# Mutating a nanobody against a viral helix-turn-helix protein

A lone tyrosine stands among the arginines of this binding site, the only aromatic side chain on a largely helical, positively charged surface. The target is a DNA-binding helix-turn-helix protein from a viral metagenome, and the binder is a nanobody.

Target: MRTVQNDRKIKLIEKRLKRIEEMIDLLPTVTSFDLKQLELIDKKILNVLHVKGTDGATTTEIADNLGYEDPEGSGRVTVYRRLKRIERVTSRAKGLPFVITESRRWFLNFDDYDFRIKDDVLEKIE

Starting nanobody: QVQLVESGGGLVQAGGSLRLSCAASGRTISTYDAGWFRQAPGKEREFVAVVLDDGIHIDYAHSVKGRFTISRDNAKNTVYLQMNSLKPEDTAVYYCAVDDPSSYRGEFDYWGQGTQVTVSS

Computed backbone of the complex, before any changes:
């Protein structure tokens, strides 16, 4: 009797542990710790891409959204250099980049990460 | 390491044109951002133009926009600055510079010796 009930409790615990392990295998959540090596401008770029979702954005569109005076010139140049830095820094730190590019559009890496953008994770654009 | 050598400077009358070349050696610079800067006597060095590693992201100082064109030829490991409608205010030593995007951002890492451009009125 006690041994059979112990076996049931052990099996229940094992099932919960496996569910917890499966939850841990879910996409990693981007947190303020993961973002501490990024500057305010990088976080604003990530927020723009988060709003764009799977549509992504060109560097000009990102620069325009951020209010650059010259989104077709200096604005998109600045954004492209920041995106390359974000890609490089996050690849080195996490093994996979936070941002990806395809056909001159940039996207958050939703395949590998679950992005949550909150006030305490990113600075608000004023 | 990367060595940069500018050429094509000289004396030109206002309204004239010059084409500057920047030949890179030691390493291929196709993955580098490349730029032109200038320094007039008694002034700080100033930005003129930049072309990023994709050859598409390009920017100019406001004072040269529409008159100057930056380009790159990765097969020749060379960066160019076409300067048209030159003005006496364009008189300066012109420097080529490149920035390896794999380094920490902020500064161009490699610089040429410069080439003098003098525009007479």
């Amino acid at each position: 009797m006690r041994t059979v009930q112990n076996d049931r409790k052990i099996k229940l615990i094992e099932k919960r542990l496996k569910r917890i392990e499966e939850m841990i295998d879910l996409l990693p959540t981007v947190t303020s710790f993961d973002l501490k090596q990024l500057e305010l401008i990088d976080k604003k770029i990530l927020n723009v891409l988060h709003v764009k979702g799977t549509d992504g954005a060109t560097t000009t569109e990102i620069a325009d959204n951020l209010g650059y005076e010259d989104p077709e010139g200096s604005g998109r140049v600045t954004v492209y250099r920041r995106l390359k830095r974000i890609e490089r820094v996050t690849s080195r730190a996490k093994g996979l980049p936070f941002v990806i590019t395809e056909s001159r559009r940039w996207f958050l890496n939703f395949d590998d990460y679950d992005f949550r953008i909150k006030d305490d994770v990113l600075e608000k654009i004023e | 390491q990367v060595q940069l050598v500018e050429s094509g400077g000289g004396l030109v009358q206002a309204g004239g044109s010059l084409r500057l070349s920047c030949a890179a050696s030691g390493r291929t610079i196709s993955t580098y951002d490349a730029g032109w800067f200038r320094q007039a006597p008694g002034k700080e060095r100033e930005f003129v133009a930049v072309v990023l590693d994709d050859g598409i992201h390009i920017d100019y100082a406001h004072s040269v926009k529409g008159r100057f064109t930056i380009s790159r030829d990765n097969a020749k490991n060379t960066v160019y600055l076409q300067m048209n409608s030159l003005k006496p205010e364009d008189t300066a030593v012109y420097y080529c510079a490149v920035d390896d995007p794999s380094s920490y951002r902020g500064e161009f890492d490699y610089w040429g010796q410069g080439t003098q451009v003098t525009v007479s009125s």

Numbering is sequential along each chain, with no antibody scheme. The nanobody's CDR2 loop gathers around that tyrosine, Y80, while CDR1 and CDR3 meet the target's R81, K84 and their neighbors. Every structure and binding outcome here is computed, and none is measured.

## D53M

Q: In CDR2, D53 hydrogen-bonds to the target's Y80 and forms a salt bridge with K84. What does methionine do there?

A: Computed binding goes down sharply, and the model finds no reliable pose. Methionine has no carboxylate, so it probably cannot replace either interaction.

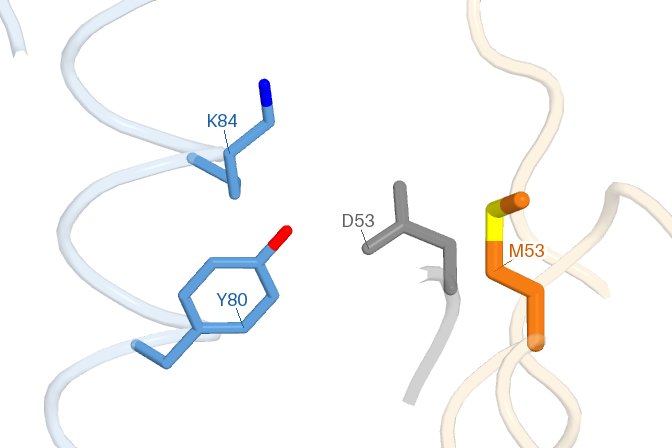
D53M beside the target's Y80 and K84, with the old side chain in gray, the new one in orange and target residues in blue. These views use one predicted model apiece and draw its polar contacts as dashes; the description keeps to bonds found in a majority of the models.

## I58V

Q: I58, also in CDR2, only grazes the target's G73, R76 and V77. How does the smaller valine fare?

A: It is predicted to bind worse, with an uncertain placement. Such light contacts hardly explain the loss; isoleucine may help shape the loop.

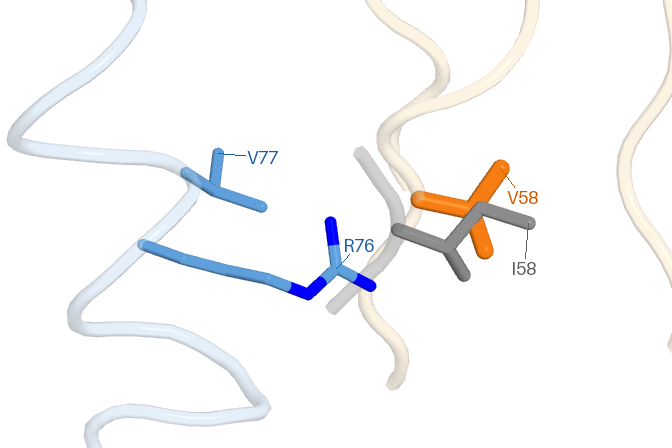
I58V near the target's R76 and V77.

## I58E and P101W

Q: P101 in CDR3 brushes the target's K84, much as I58 brushes R76 and V77. What happens with tryptophan at 101 and glutamate at 58?

A: The pair is predicted to destabilize the complex severely. Without a dependable pose, the new charge and the added bulk both remain suspects.

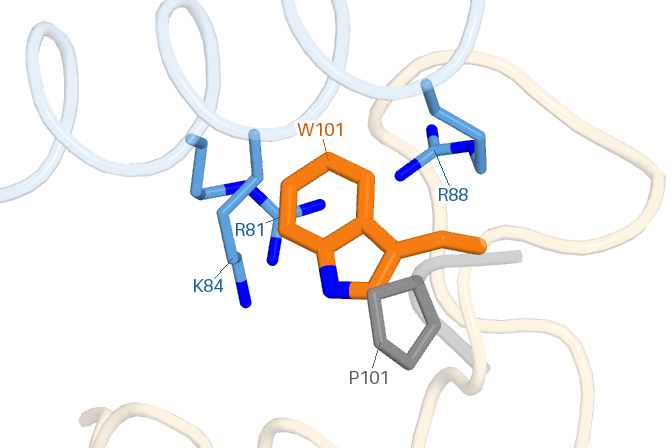
P101W laid onto the earlier pose, with the target's R81, K84 and R88.

## Y104N

Q: The nanobody's Y104, in CDR3, makes only faint contact with the target's R85. What if it becomes asparagine?

A: This design is expected to be a weaker binder. No convincing pose emerges, and the old contact offers little explanation.

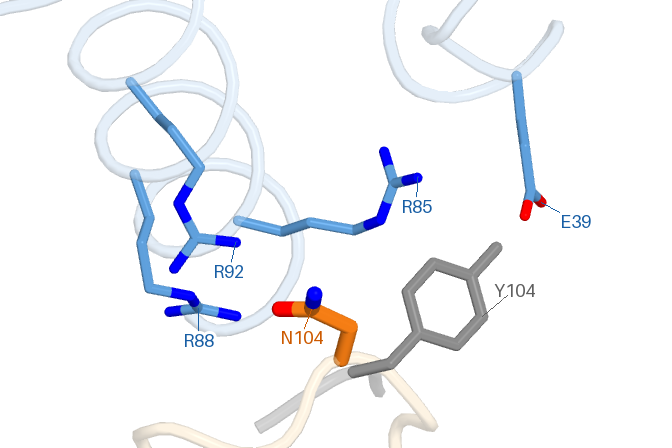
Y104N laid onto the earlier pose, among the target's E39, R85, R88 and R92.

## I58P

Q: How does proline compare with the nanobody's I58 at the fringe of the target's G73, R76 and V77?

A: Computed binding goes down steeply, leaving the pose unresolved. Proline restricts the backbone and lacks an amide hydrogen, so it may distort CDR2.

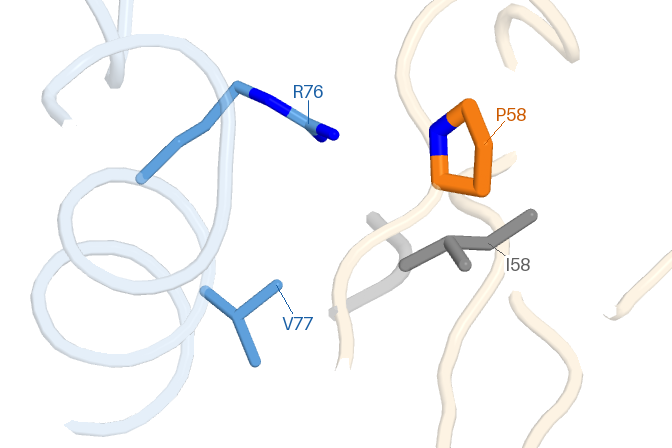
I58P beside the target's R76 and V77.

## I56Y

Q: I56 in CDR2 rests against the target's R104 and hydrogen-bonds to R76 through its backbone. What does tyrosine change?

A: The mutation is predicted to boost binding. Y56 keeps both interactions and also lies against R76, plausibly because an aromatic ring suits arginine's flat, charged end. This becomes the best design so far.

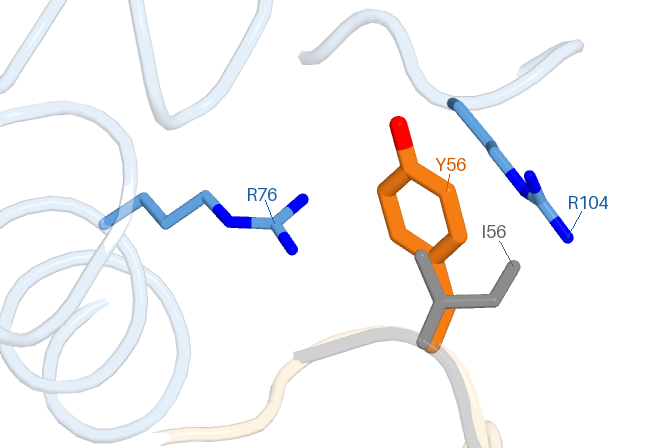
I56Y with the target's R76 and R104.

## S103Y and G106L

Q: In CDR3, S103 skims the target's R88, and G106 has no lasting contact. What comes of tyrosine and leucine in their places?

A: Together they are predicted to stabilize the complex, and both are carried forward. L106 nestles against the target's R81, R82 and R85, while Y103 makes a backbone hydrogen bond to R85. The nanobody's D33 and D99 gain salt bridges to R85, and its Y104 reaches the target's L38. The loop seems better seated, though neither mutation can claim sole credit.

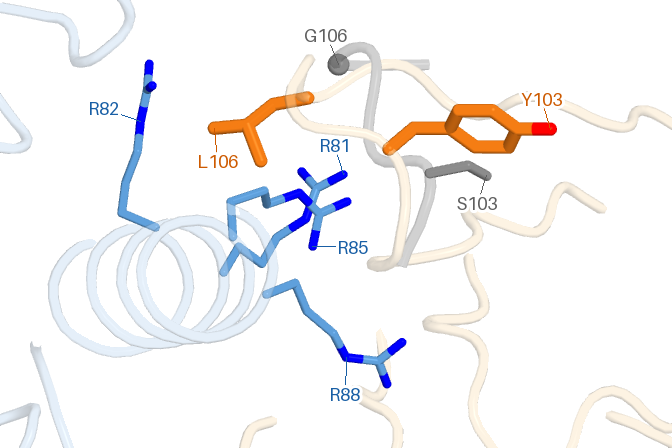
G106L and S103Y with the target's R81, R82, R85 and R88.

## L106K

Q: The nanobody's L106 sits against the target's R81, R82 and R85. What is the effect of lysine?

A: Computed binding goes down. K106 forms a salt bridge with the target's E39 but brings positive charge close to R82. The nanobody's D33 loses its bridge to R85, and Y104 leaves L38 and E39. Leucine's neutral packing likely suits this arginine cluster better.

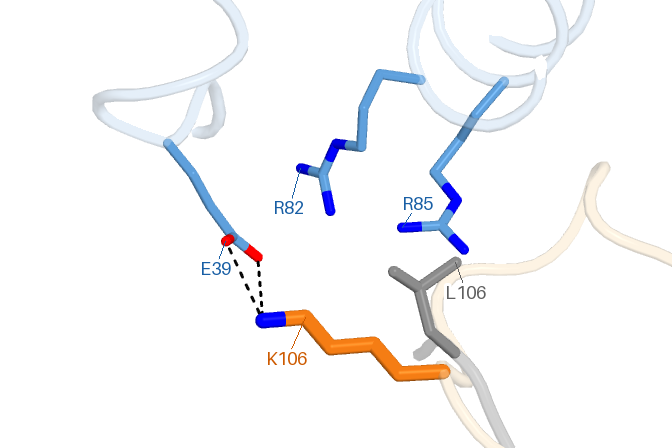
L106K with the target's E39, R82 and R85, the old binder laid onto the new pose.

## D59N and D99P

Q: D59 in CDR2 touches the target's G73, S74 and V77, near the like-charged D70. D99 in CDR3 forms salt bridges with R81 and R85. What do asparagine at 59 and proline at 99 bring?

A: The design is predicted to bind worse. N59 stays on G73 and S74 without the charge conflict, but P99 merely grazes R81, and the nanobody's D33 also loses R85. The missing salt bridges may outweigh any relief near D70.

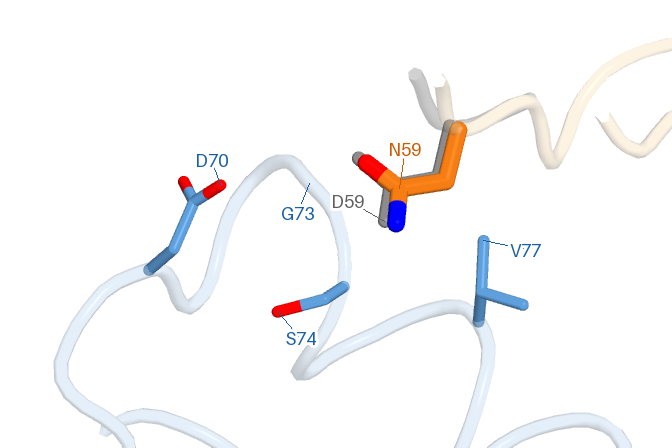
D59N with the target's D70, G73, S74 and V77.

## L52Q and I58M

Q: In CDR2, L52 lies against the target's V77, Y80 and R81, while I58 brushes R76 and V77. How do glutamine and methionine perform, respectively?

A: The result is expected to be a much weaker binder. Q52 keeps the same neighbors and M58 remains peripheral, so the contacts explain little. Burying a polar amide could be costly, as could replacing I58.

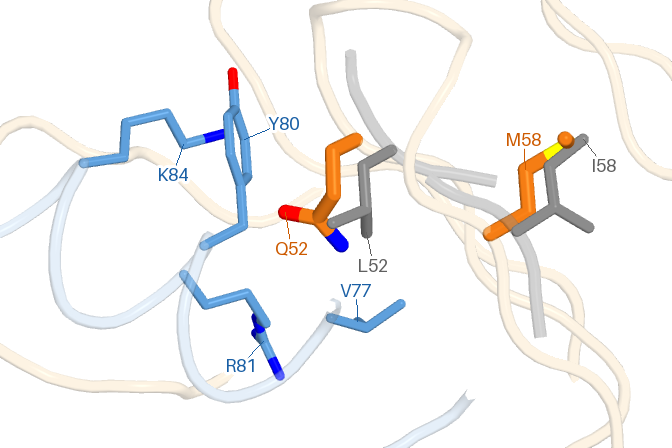
L52Q and I58M with the target's V77, Y80, R81 and K84.

## D59N and D109E

Q: The nanobody's D59 lies on the target's G73, S74 and V77, close to D70, while D109 in CDR3 has no stable contact. What follows from asparagine at 59 and glutamate at 109?

A: Computed binding goes up, making this the best design so far. N59 holds G73 and S74, E109 stays clear of the target, and the nanobody's P101 settles against K84 and R85. Relieving repulsion from D70 is a plausible reason, although an indirect effect of E109 cannot be excluded.

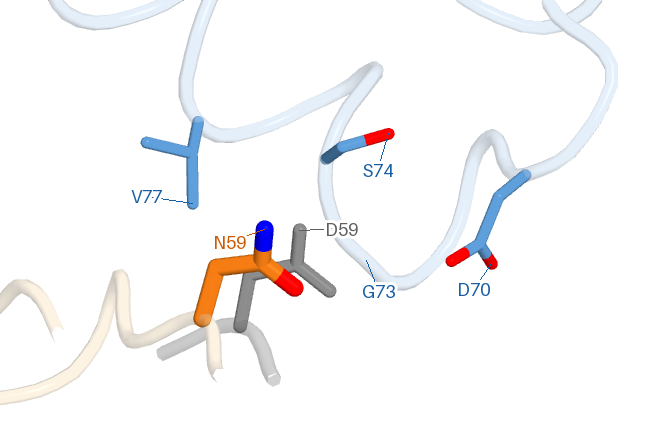
D59N alongside the target's D70, G73, S74 and V77.

## N59R and L106F

Q: The nanobody's N59 touches the target's G73 and S74. L106 lies on R81, R82 and R85, with a backbone hydrogen bond to R81. What about arginine at 59 and phenylalanine at 106?

A: These mutations are predicted to diminish binding greatly, and no trustworthy pose results. Either larger side chain might crowd the interface.

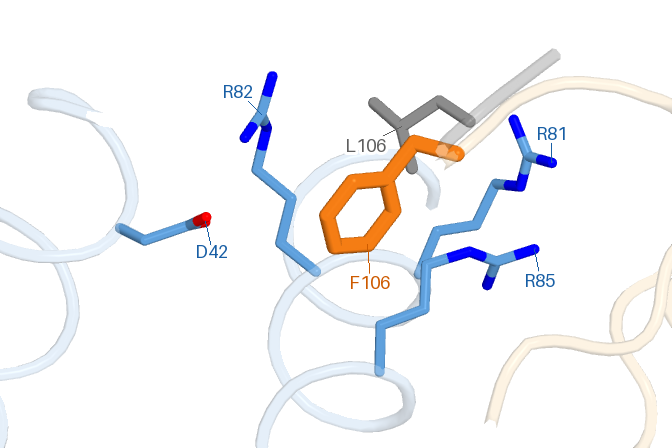
L106F laid onto the earlier pose, with the target's D42, R81, R82 and R85.

## H57E and N59D

Q: H57 in CDR2 hydrogen-bonds to the target's T59 and fits against R76, V77 and Y80; the nanobody's N59 rests on G73 and S74. How does making both acidic play out?

A: The design is predicted to bind far worse, with no clear placement. Glutamate probably cannot mimic histidine's ring, and aspartate may revive repulsion from the target's D70.

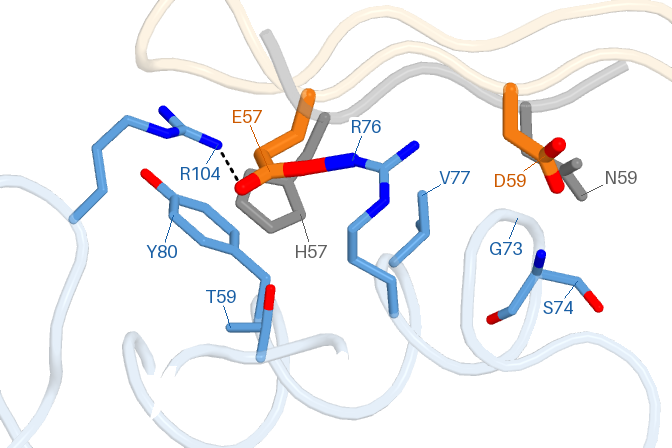
H57E and N59D with target residues including T59, S74, R76, V77 and Y80.

## Y56G and N59D

Q: The nanobody's Y56 leans on the target's R104 and makes a backbone hydrogen bond to R76, while N59 meets G73 and S74. What happens with glycine at 56 and aspartate at 59?

A: Computed binding goes down a long way. G56 keeps the hydrogen bond but loses R104, D59 again approaches the target's D70, and the nanobody's D33 and D99 lose their bridges to R85. Lost packing and renewed repulsion may both contribute.

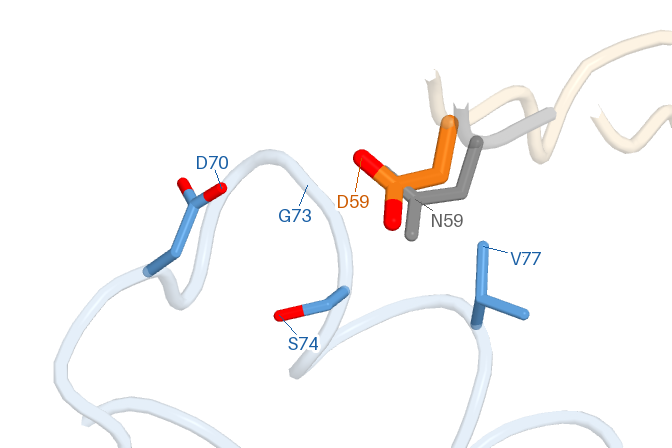
N59D with the target's D70, G73, S74 and V77.

## D99G and Y103S

Q: In CDR3, D99 forms a salt bridge with the target's R85, and Y103 lightly touches R85, V89 and R92. What do glycine at 99 and serine at 103 do?

A: They are predicted to destabilize the complex markedly. The nanobody shifts, with G99 making no steady contact and S103 forming a backbone hydrogen bond to R81. Its D33 loses R85 too, suggesting that the acidic hold on this arginine helps set the pose.

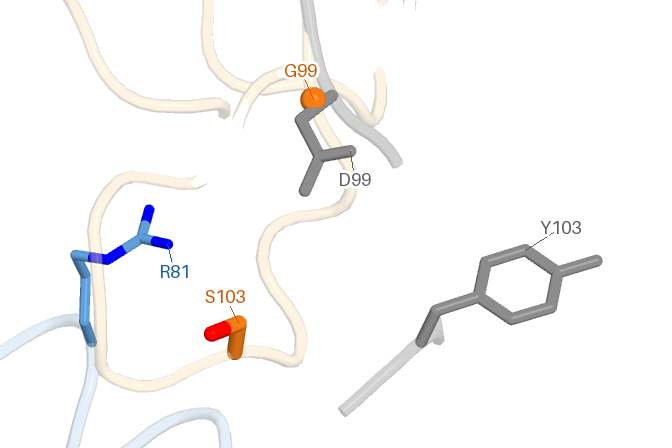
Y103S and D99G with the target's R81, the old binder laid onto the new pose.

## Y104N in the updated nanobody

Q: The nanobody's Y104 now lies against the target's L38, E39 and D42, hydrogen-bonding to D42 and the backbone of E39. How does asparagine fare in this setting?

A: A far weaker binder is expected. The pose moves, N104 rests on R85 instead, and the nanobody's D33 and D99 lose their bridges to that arginine. Asparagine is probably too short to reach tyrosine's partners.

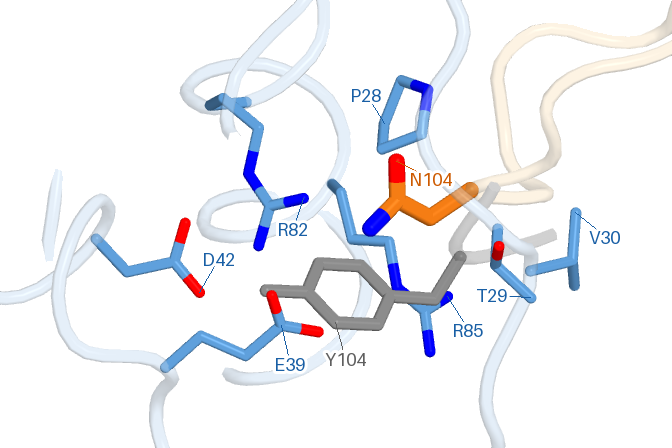
Y104N with target residues including E39, D42, R82 and R85.

## What this target wants

The best design overall carries I56Y, D59N, S103Y, G106L and D109E. It has a confidently modelled interface and is predicted to bind far better than the starting nanobody.

Final nanobody: QVQLVESGGGLVQAGGSLRLSCAASGRTISTYDAGWFRQAPGKEREFVAVVLDDGYHINYAHSVKGRFTISRDNAKNTVYLQMNSLKPEDTAVYYCAVDDPSYYRLEFEYWGQGTQVTVSS

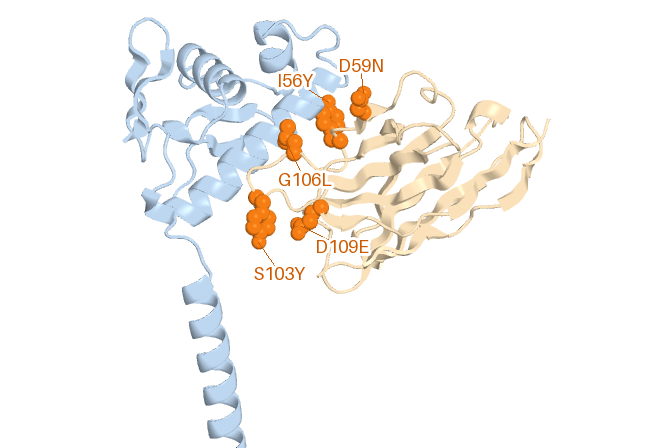
The final complex, with the target in pale blue, the binder in pale orange and side chains that differ from the start as orange spheres.

Around the target's Y80, the predictions favor a CDR2 with hydrophobic L52, hydrogen-bonding D53 and the ring of H57. They prefer aromatic Y56 beside the target's R76 and R104, and isoleucine at 58 despite its light contacts. Neutral N59 appears to suit the approach to the target's D70, though it is never tested alone.

At the target's R81, R82 and R85, the predictions favor acidic D33 and D99 for salt bridges and nonpolar L106 for packing. The nanobody's Y104 supplies a long, hydrogen-bonding aromatic that reaches the target's L38, E39 and D42.

They argue against positive charge at nanobody position 106, a short side chain at 104, proline at 58 and, more tentatively, an acid at 59. Removing the carboxylate at 53 or 99 also accompanies weaker computed binding.